User: The target is an EfeO-type cupredoxin-like domain-containing protein from Candidatus Nomurabacteria.

Target sequence: MSAGTENTSGSPTVADAPSTIKEFTITSKNFSFTPALITVKKGERVKITFENSAGFHDFKIDEYGLATKKTQSPTTEVLEFTADKVGSFEYYCSVGSHRATGMKGTLKVTE

Starting antibody Fv, with chains H: and L: each numbered sequentially: VH: EVQLVQSGAEVKKPGASVKVSCKASGYTFTNSLIHWVRQAPGQGLEWMGRIIMKDGDTNYAQKFQGRVTMTRDTSISTAYMELSRLRSDDTAVYYCARQTMDYWGQGTLVTVSS VL: QSVLTQPPSVSEAPRQRVTISCSGSSSLDEDFLVHWYQQLPGKAPKLLIYYNRDRGAGVSDRFSGSKSGTSASLAISGLQSEDEADYYCAAEDISGKTFVFGGGTKLTVL

Predicted structure:
């Protein structure tokens, strides 16, 4: 009947396993991101929901090549990636002088 | 209670320089920038430039490039604007304002006369 | 160097709505962010609107800002005598390195 489940990369037991996706909502307002620190482990699938709740902002992580559009609030944009580099990486708003005046946070990827 | 308190009025002769201070309180000074804006008597607002408090990075309006210097001292939460080679048309009220100019100093009158 | 053009003056009756325009000589396109300031006589300016349409802290919802193409507008509804002031638009480029004021508009409430 459902013969495809046993001979695919997604075997029945693997398909029922809990998701390893780490989900975060990062909100921008008042020239800041909340939270300002997120931590994941190497190899995890990460879903970041960027909520611009006030102002004109974007969200970027250079080391992972991640960038949202620059938008006027209110907006929401989702970024998904695999955390394949260990370290601490800055996420920031690239609008105006926002990064230089503290609109940033840290993605920490541990072993 | 964010406050920006500026130094007092100055009278200068043409050719001199003036340095206006702007002391900030009520917020994290190093997570900010300060704009300097002037207003000649009966005239509109004129942007002079801005300085990033954390590293002292500046951008000046082209009109003032070469005559204006903006600095800060983070140990006392104070920004400075110095305008050199003053002339009579530099007579104005000089304001500091932070970030989106959501808070302004009270203004400093600089009068340039012989 | 961009020039922002505002009408020198506008007037309107109490309780009515007025709009103050702001247009750029080169453009107020997506690369510019518009702010609006109110200046009462003898006072420092006060932020009304930043980033095109966001209100400053404590600013009444009678004040609204908008930007479309190369033009921006400040609207003031329910006009009161206390709204008599000079109003300035300003444009900040997207990189935060340049900033320019419009010439200002004197609002009279008749």
């Amino acid at each position: 009947m459902s013969a495809g489940t046993e001979n695919t990369s997604g075997s029945p037991t693997v398909a029922d396993a809990p998701s390893t996706i780490k989900e975060f909502t990062i909100t921008s307002k008042n020239f800041s991101f909340t939270p300002a620190l997120i931590t994941v482990k190497k190899g995890e699938r990460v879903k970041i929901t960027f909520e611009n709740s006030a102002g004109f902002h974007d969200f970027k992580i250079d080391e992972y090549g991640l960038a949202t559009k620059k938008t006027q609030s209110p907006t929401t944009e989702v970024l998904e990636f695999t955390a394949d580099k260990v370290g601490s990486f800055e996420y920031y708003c690239s609008v105006g002088s926002h990064r230089a005046t503290g609109m940033k946070g840290t993605l920490k990827v541990t072993e | 209670e964010v406050q920006l308190v500026q130094s007092g009025a100055e009278v200068k002769k043409p050719g001199a320089s003036v340095k206006v201070s702007c002391k900030a309180s009520g917020y994290t000074f190093t997570n900010s920038l300060i704009h300097w804006v002037r207003q000649a008597p009966g005239q509109g607002l004129e942007w002079m430039g801005r300085i990033i408090m954390k590293d002292g990075d500046t951008n000046y309006a082209q009109k003032f490039q070469g005559r204006v210097t903006m600095t800060r001292d983070t140990s006392i939460s104070t920004a400075y604007m110095e305008l050199s080679r003053l002339r009579s048309d530099d007579t104005a009220v000089y304001y500091c304002a932070r970030q989106t100019m959501d808070y302004w100093g009270q203004g400093t009158l600089v009068t340039v006369s012989s | 160097q961009s020039v922002l053009t505002q009408p020198p003056s506008v007037s309107e009756a109490p309780r009515q709505r007025v709009t103050i325009s702001c247009s750029g000589s080169s453009s107020l396109d997506e690369d510019f962010l518009v702010h609006w300031y109110q200046q009462l006589p003898g006072k420092a300016p006060k932020l009304l609107i930043y980033y095109n349409r966001d209100r400053g802290a404590g600013v009444s919802d009678r004040f609204s800002g908008s930007k479309s193409g190369t033009s921006a507008s400040l609207a003031i509804s329910g006009l009161q005598s206390e709204d008599e002031a000079d109003y300035y638009c300003a444009a900040e480029d997207i990189s935060g390195k340049t900033f320019v004021f419009g010439g200002g508009t004197k609002l009279t409430v008749l």

All structures and effects here come from computation, not experiment.

Which direction does binding move with L:Y51L?

Model: Upward, in the prediction. In CDR-L2, L:Tyr51 packs against the target's Phe31, Phe56 and His98 and hydrogen-bonds to His98. Leucine gives up that bond and the Phe56 contact, but reaches Gly55 and keeps the backbone bond to Gln72. Elsewhere, L:Leu33 gains Val95 and the L:Gly96 backbone bonds to Ser97. A smaller hydrophobic side chain may let the loops settle closer. This design becomes the incumbent, the base for further replacements.

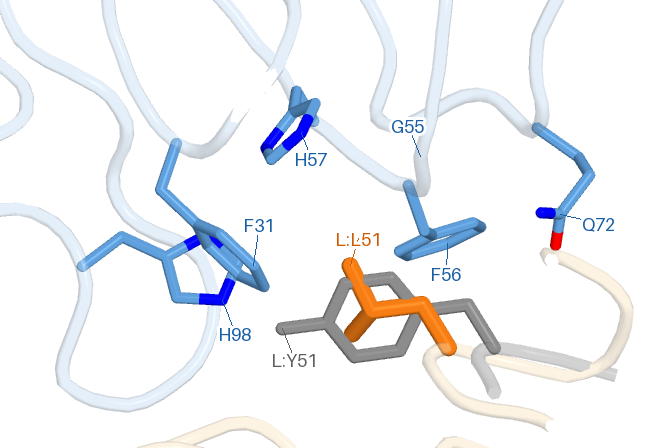
L:Y51L, old side chain gray and new orange, with target Phe31, Gly55, Phe56, Gln72 and His98 in blue. These views use one predicted model apiece and draw its polar contacts as dashes; the text goes by what most predictions agree on, which may be fewer bonds.

User: H:T100P, H:M101H and L:Y50N: keep or toss?

Model: Keep; predicted binding improves. In CDR-H3, H:Pro100 retains threonine's contact with Phe31 and adds Thr101, which H:Gln99 stops packing against. H:His101 grazes Asn30 and Phe31, where methionine has no steady contact, while framework position L:50 loosens its hold on Phe31. Proline may stiffen the loop usefully, but the credit is shared, and all three enter the incumbent.

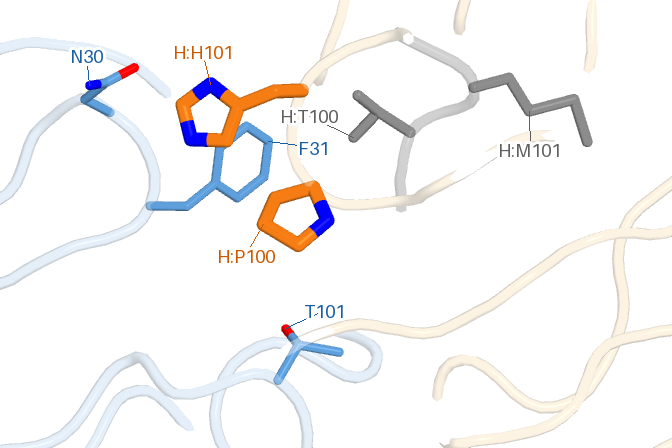
H:T100P and H:M101H near Asn30, Phe31 and Thr101, with the old binder overlaid on the new pose.

User: True or false: H:Q99D with L:S95H makes a weaker binder.

Model: False, it is predicted to be stronger, and both are carried forward. H:99 only brushes Thr101 before and after, as does L:95, in CDR-L3, with the target's Gly96. These contacts don't explain the gain.

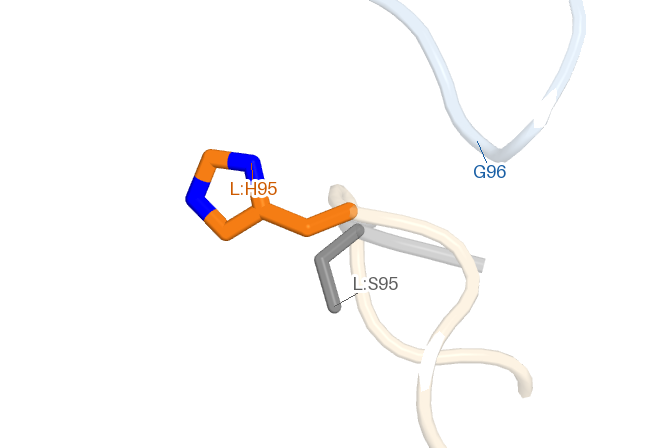
L:S95H beside target Gly96.

User: Do H:R50Q, L:L51N and L:E92T make the association less stable?

Model: Yes, much less stable in the model, so the incumbent stays. L:Leu51, which in the incumbent also touches Phe56, gives way to an asparagine that loses Phe31, Gly55 and His98. L:Leu33 loses Val95 too. H:50 still skims Ser97, while L:92 drops its faint contacts with Gly96 and Ser97. A polar amide probably suits the aromatic patch poorly, though this step doesn't isolate it.

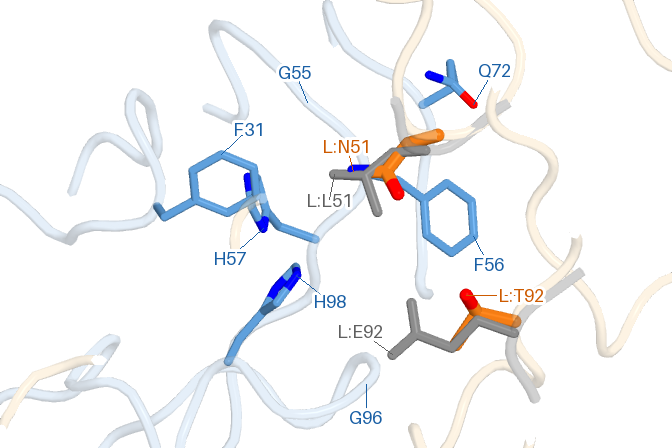
L:L51N and L:E92T with Phe31, Gly55, Phe56, Gly96 and His98.

User: I'm worried L:R53L with L:D54Q might wreck binding. Should I be?

Model: No, predicted binding holds about level. L:Leu53 still packs on Gln72 but lacks arginine's hydrogen bond to the Ser73 backbone. L:Gln54 extends aspartate's Gly55 contact to Ala54 and bonds to the Gly55 backbone. Loss and gain may cancel, and neither replacement is adopted.

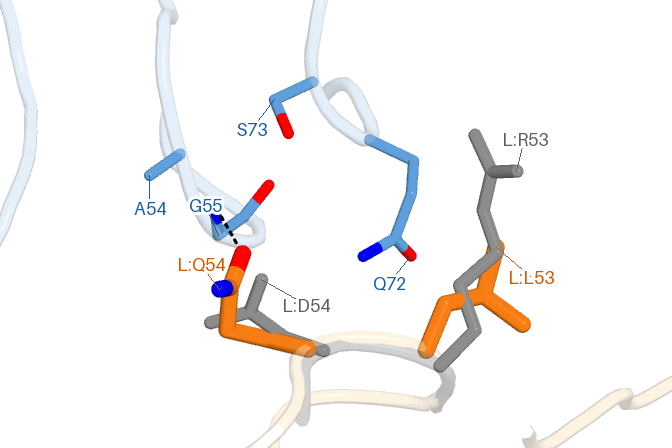
L:R53L and L:D54Q with Ala54, Gly55, Gln72 and Ser73.

User: Classify the effect of L:D54E on binding as increased, decreased or unchanged.

Model: Essentially unchanged, as computed. The longer glutamate adds packing on Ala54 and hydrogen bonds to Ser73 and the Gly55 backbone. Such bonds may do little more than replace bonds to water. L:Asp54 stays.

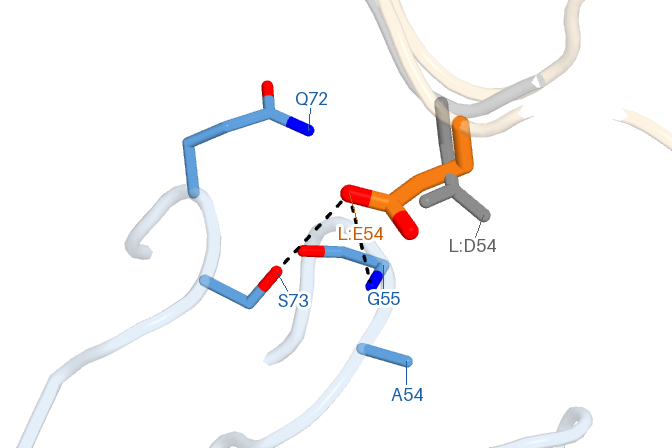
L:D54E with Ala54, Gly55, Gln72 and Ser73.

User: Which way does binding go with H:H101A, L:N50Y and L:H95S?

Model: Downward, by prediction, so they are dropped. H:His101 packs on Asn30 and Phe31 in the incumbent, whereas alanine hardly reaches Phe31. L:Tyr50 regains its Phe31 packing, L:95 still just brushes Gly96, and L:Asp54 loses Gly55. Removing the histidine ring at H:101 is a plausible cause, but the other two also undo parts of earlier gains.

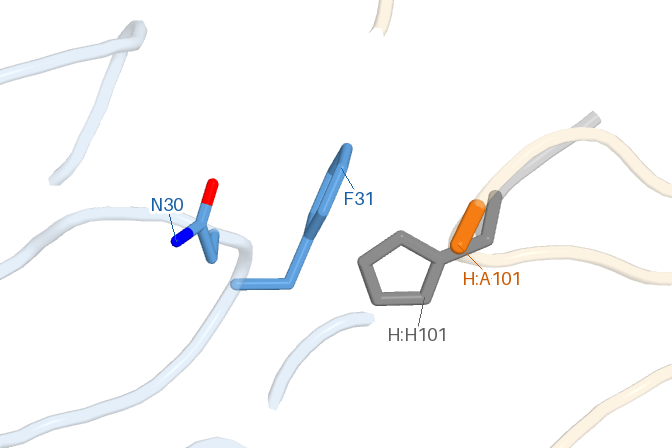
H:H101A beside Asn30 and Phe31.

User: Keep or toss H:N31H with L:D54P?

Model: Toss; modelled binding worsens sharply. H:31, in CDR-H1, stays at the fringe of Thr101. L:Pro54 loses Gly55 and finds no steady partner, and nearby L:Leu51 comes away from Phe31, Gly55 and His98. Proline's constrained backbone may distort CDR-L2.

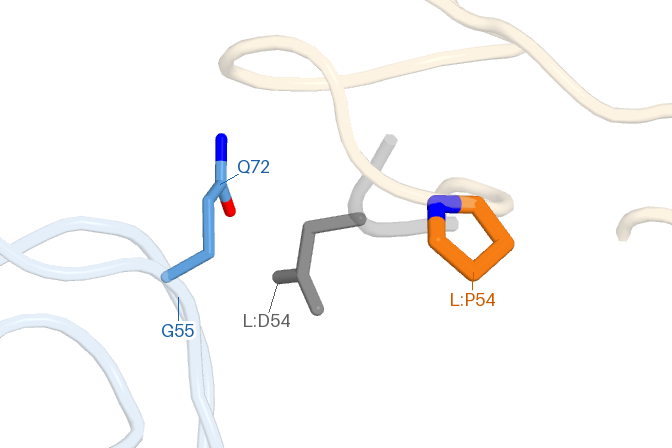
L:D54P with Gly55 and Gln72.

User: True or false: H:N31Y with L:N50H weakens binding.

Model: False; predicted binding barely shifts, and the incumbent stands. H:Tyr31 touches Thr101 as lightly as asparagine does, while L:His50 turns a glancing contact with Phe31 into packing, to no evident benefit. That H:31 accepts a ring here points further toward proline as the previous step's problem.

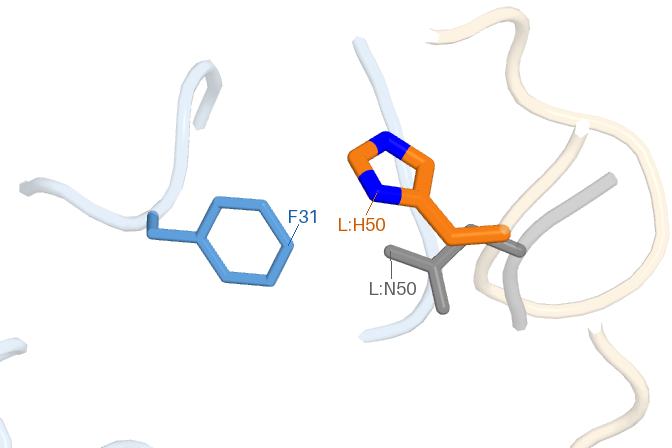
L:N50H beside Phe31.

User: Is the complex less stable with H:R50T and L:D54Y?

Model: Yes, it is predicted to be far less stable, and both are discarded. In CDR-H2, H:Thr50 loses arginine's light touch on Ser97, while L:Tyr54 keeps Gly55 and adds Ala54. These small changes don't account for so large a drop. Tyrosine may be too bulky, or the arginine may support neighboring loops.

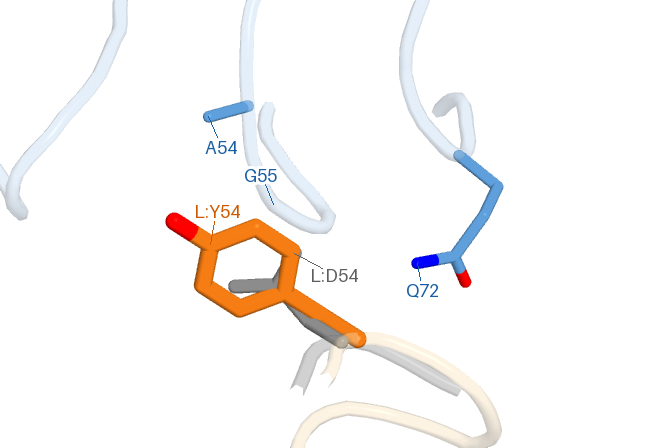
L:D54Y with Ala54, Gly55 and Gln72.

User: Should I worry about H:H101A with L:I94E?

Model: Yes, binding is expected to worsen greatly, so neither is kept. L:Glu94 trades isoleucine's packing on Lys70 for a salt bridge and preserves the backbone bond to Gly96. However, L:Leu51 loses Phe31 and Gly55, L:Asn52 loses its bond to Gln72, and H:Ala101 again gives up packing on Asn30 and Phe31. The new charge pair apparently cannot make up for those losses.

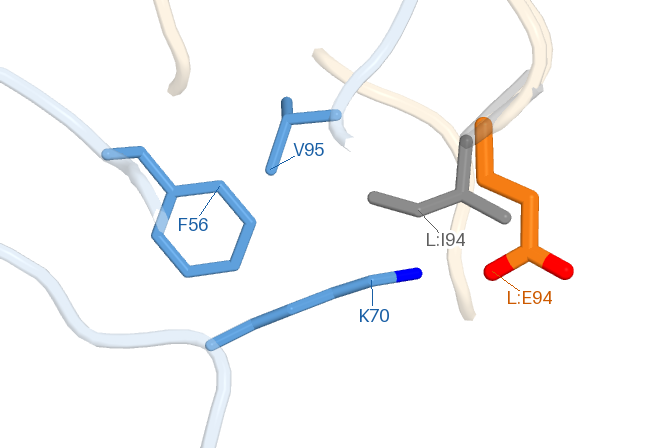
L:I94E with Phe56, Lys70 and Val95.

User: Increased, decreased or unchanged with H:S32R, L:L51N and L:D54Y?

Model: Greatly decreased in the prediction, and the incumbent remains. H:Ser32 originally skims Thr101, L:Leu51 sits on the aromatic patch and L:Asp54 on Gly55. The variant has no reliable placement on the target, so its new contacts cannot be read. Both light-chain replacements also appear in earlier unfavorable combinations.

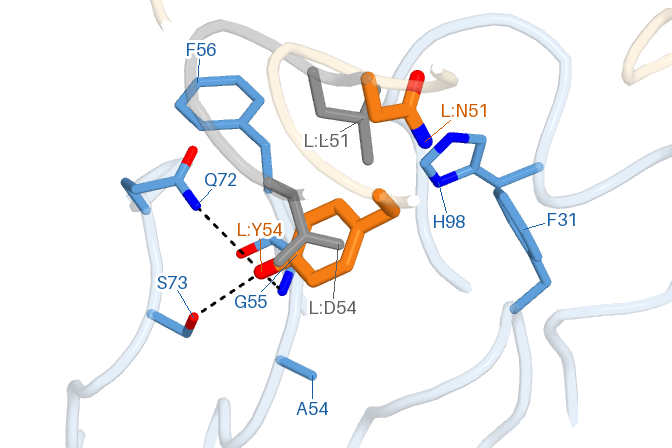
L:L51N and L:D54Y with Phe31, Ala54, Gly55, Phe56 and His98.

User: Where does L:L33D take binding?

Model: Steeply downward, as modelled, so leucine stays. In CDR-L1, L:Leu33 packs on Phe56 and Val95. Aspartate abandons both for a salt bridge with Arg99, and L:Asp54 loses Gly55. Since this replacement comes alone, it is good evidence that hydrophobic packing here is worth more than the charge pair.

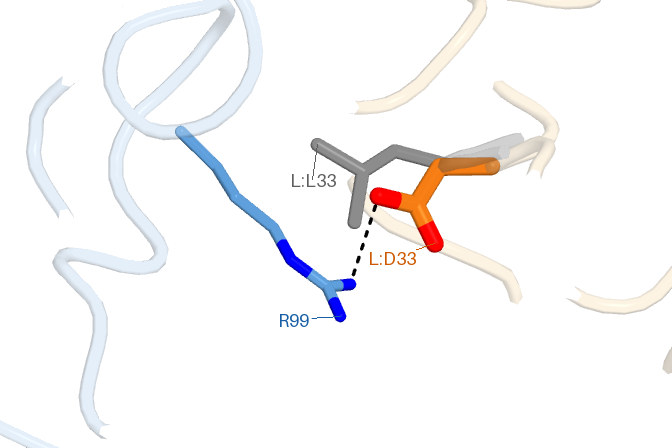
L:L33D near Arg99, with the old binder overlaid on the new pose.

User: H:H101N, L:L51I and L:R53H: keep or toss?

Model: Toss; computed binding falls a long way. L:Ile51 holds only Phe56, losing Phe31, Gly55, His98 and the backbone bond to Gln72. H:Asn101 keeps Phe31 but not Asn30, and L:His53 keeps Gln72 but not the Ser73 bond. L:Asp54 leaves Gly55 and takes over the Gln72 bond from L:Asn52, while L:Gly96 bonds to Ser97. Isoleucine branches closer to the backbone than leucine, so shape may matter at L:51, though any of the three could contribute.

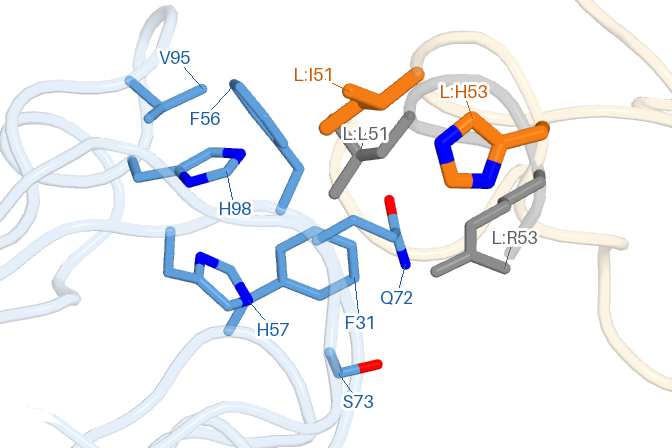
L:L51I and L:R53H with Phe31, Phe56, Gln72, Ser73 and His98.

User: True or false: L:N50R gives a weaker binder.

Model: False; predicted affinity is about the same, and asparagine is retained. Arginine packs on Phe31 where asparagine only grazes it. As with histidine, more contact from this framework position seems to add little.

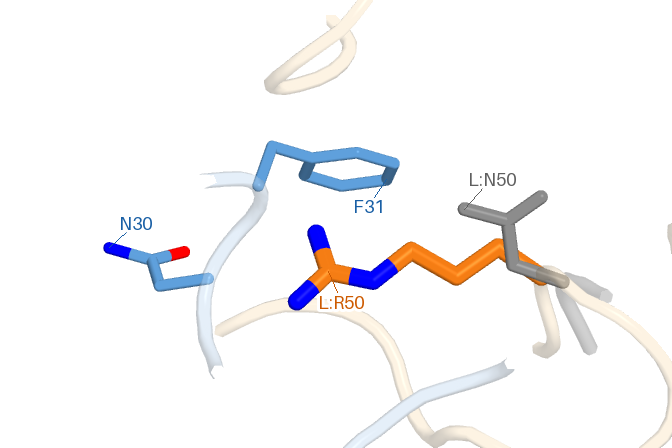
L:N50R beside Asn30 and Phe31.

User: Do H:D99T, H:H101R and L:I94M destabilize the association?

Model: Yes, severely in the model, and they are rejected. The binder shifts on the target. H:99 moves from the edge of Thr101 to skim Gln72, Ser73 and Pro74, and H:Arg101 loses Asn30 and Phe31. L:Met94 exchanges Lys70 packing and the Gly96 backbone bond for packing and a backbone bond with Phe56, while L:Asp54 loses Gly55. With the whole pose changed, no single replacement can be blamed.

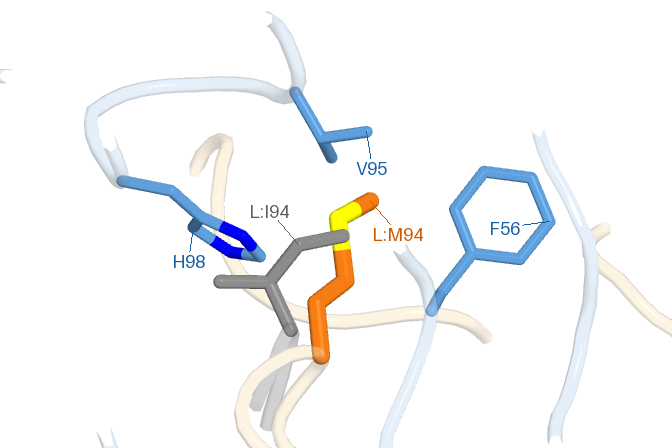
L:I94M with Phe56, Val95 and His98, with the old binder overlaid on the new pose.

User: Which design comes out best, and what does this target want?

Model: The best carries H:Q99D, H:T100P, H:M101H, L:Y50N, L:Y51L and L:S95H. It is predicted to bind far better than the start, with a confidently modelled interface.

Its sequence: VH: EVQLVQSGAEVKKPGASVKVSCKASGYTFTNSLIHWVRQAPGQGLEWMGRIIMKDGDTNYAQKFQGRVTMTRDTSISTAYMELSRLRSDDTAVYYCARDPHDYWGQGTLVTVSS VL: QSVLTQPPSVSEAPRQRVTISCSGSSSLDEDFLVHWYQQLPGKAPKLLINLNRDRGAGVSDRFSGSKSGTSASLAISGLQSEDEADYYCAAEDIHGKTFVFGGGTKLTVL

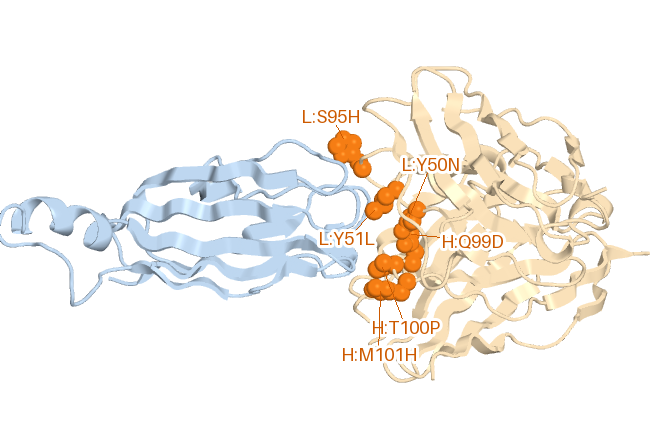
The whole final complex, target pale blue and binder pale orange, with side chains that differ from the start as orange spheres.

The predictions favor well-fitted hydrophobic side chains on the target's Phe31, Phe56, Val95 and His98. The clearest cases are the leucines at L:51 and L:33, each supported by a lone replacement. H:Pro100 and H:His101 cover Phe31, Thr101 and Asn30, and L:Ile94 packs on Lys70 while bonding to the Gly96 backbone, though their support comes from combined changes. H:Leu33 and H:Ile52 rest on helical Thr101 and Ala100 and remain untested.

Around Gly55, Gln72 and Ser73, the favored design has polar residues at L:52 through L:54, but extra hydrogen bonds there bring no predicted gain. L:50 tolerates asparagine, histidine or arginine, and L:54 aspartate or glutamate.

The predictions argue against trading packing for a salt bridge, most clearly at L:33. On the weaker evidence of combinations, they also disfavor asparagine or isoleucine at L:51, proline or tyrosine at L:54, and replacing H:Arg50, H:His101 or L:Ile94.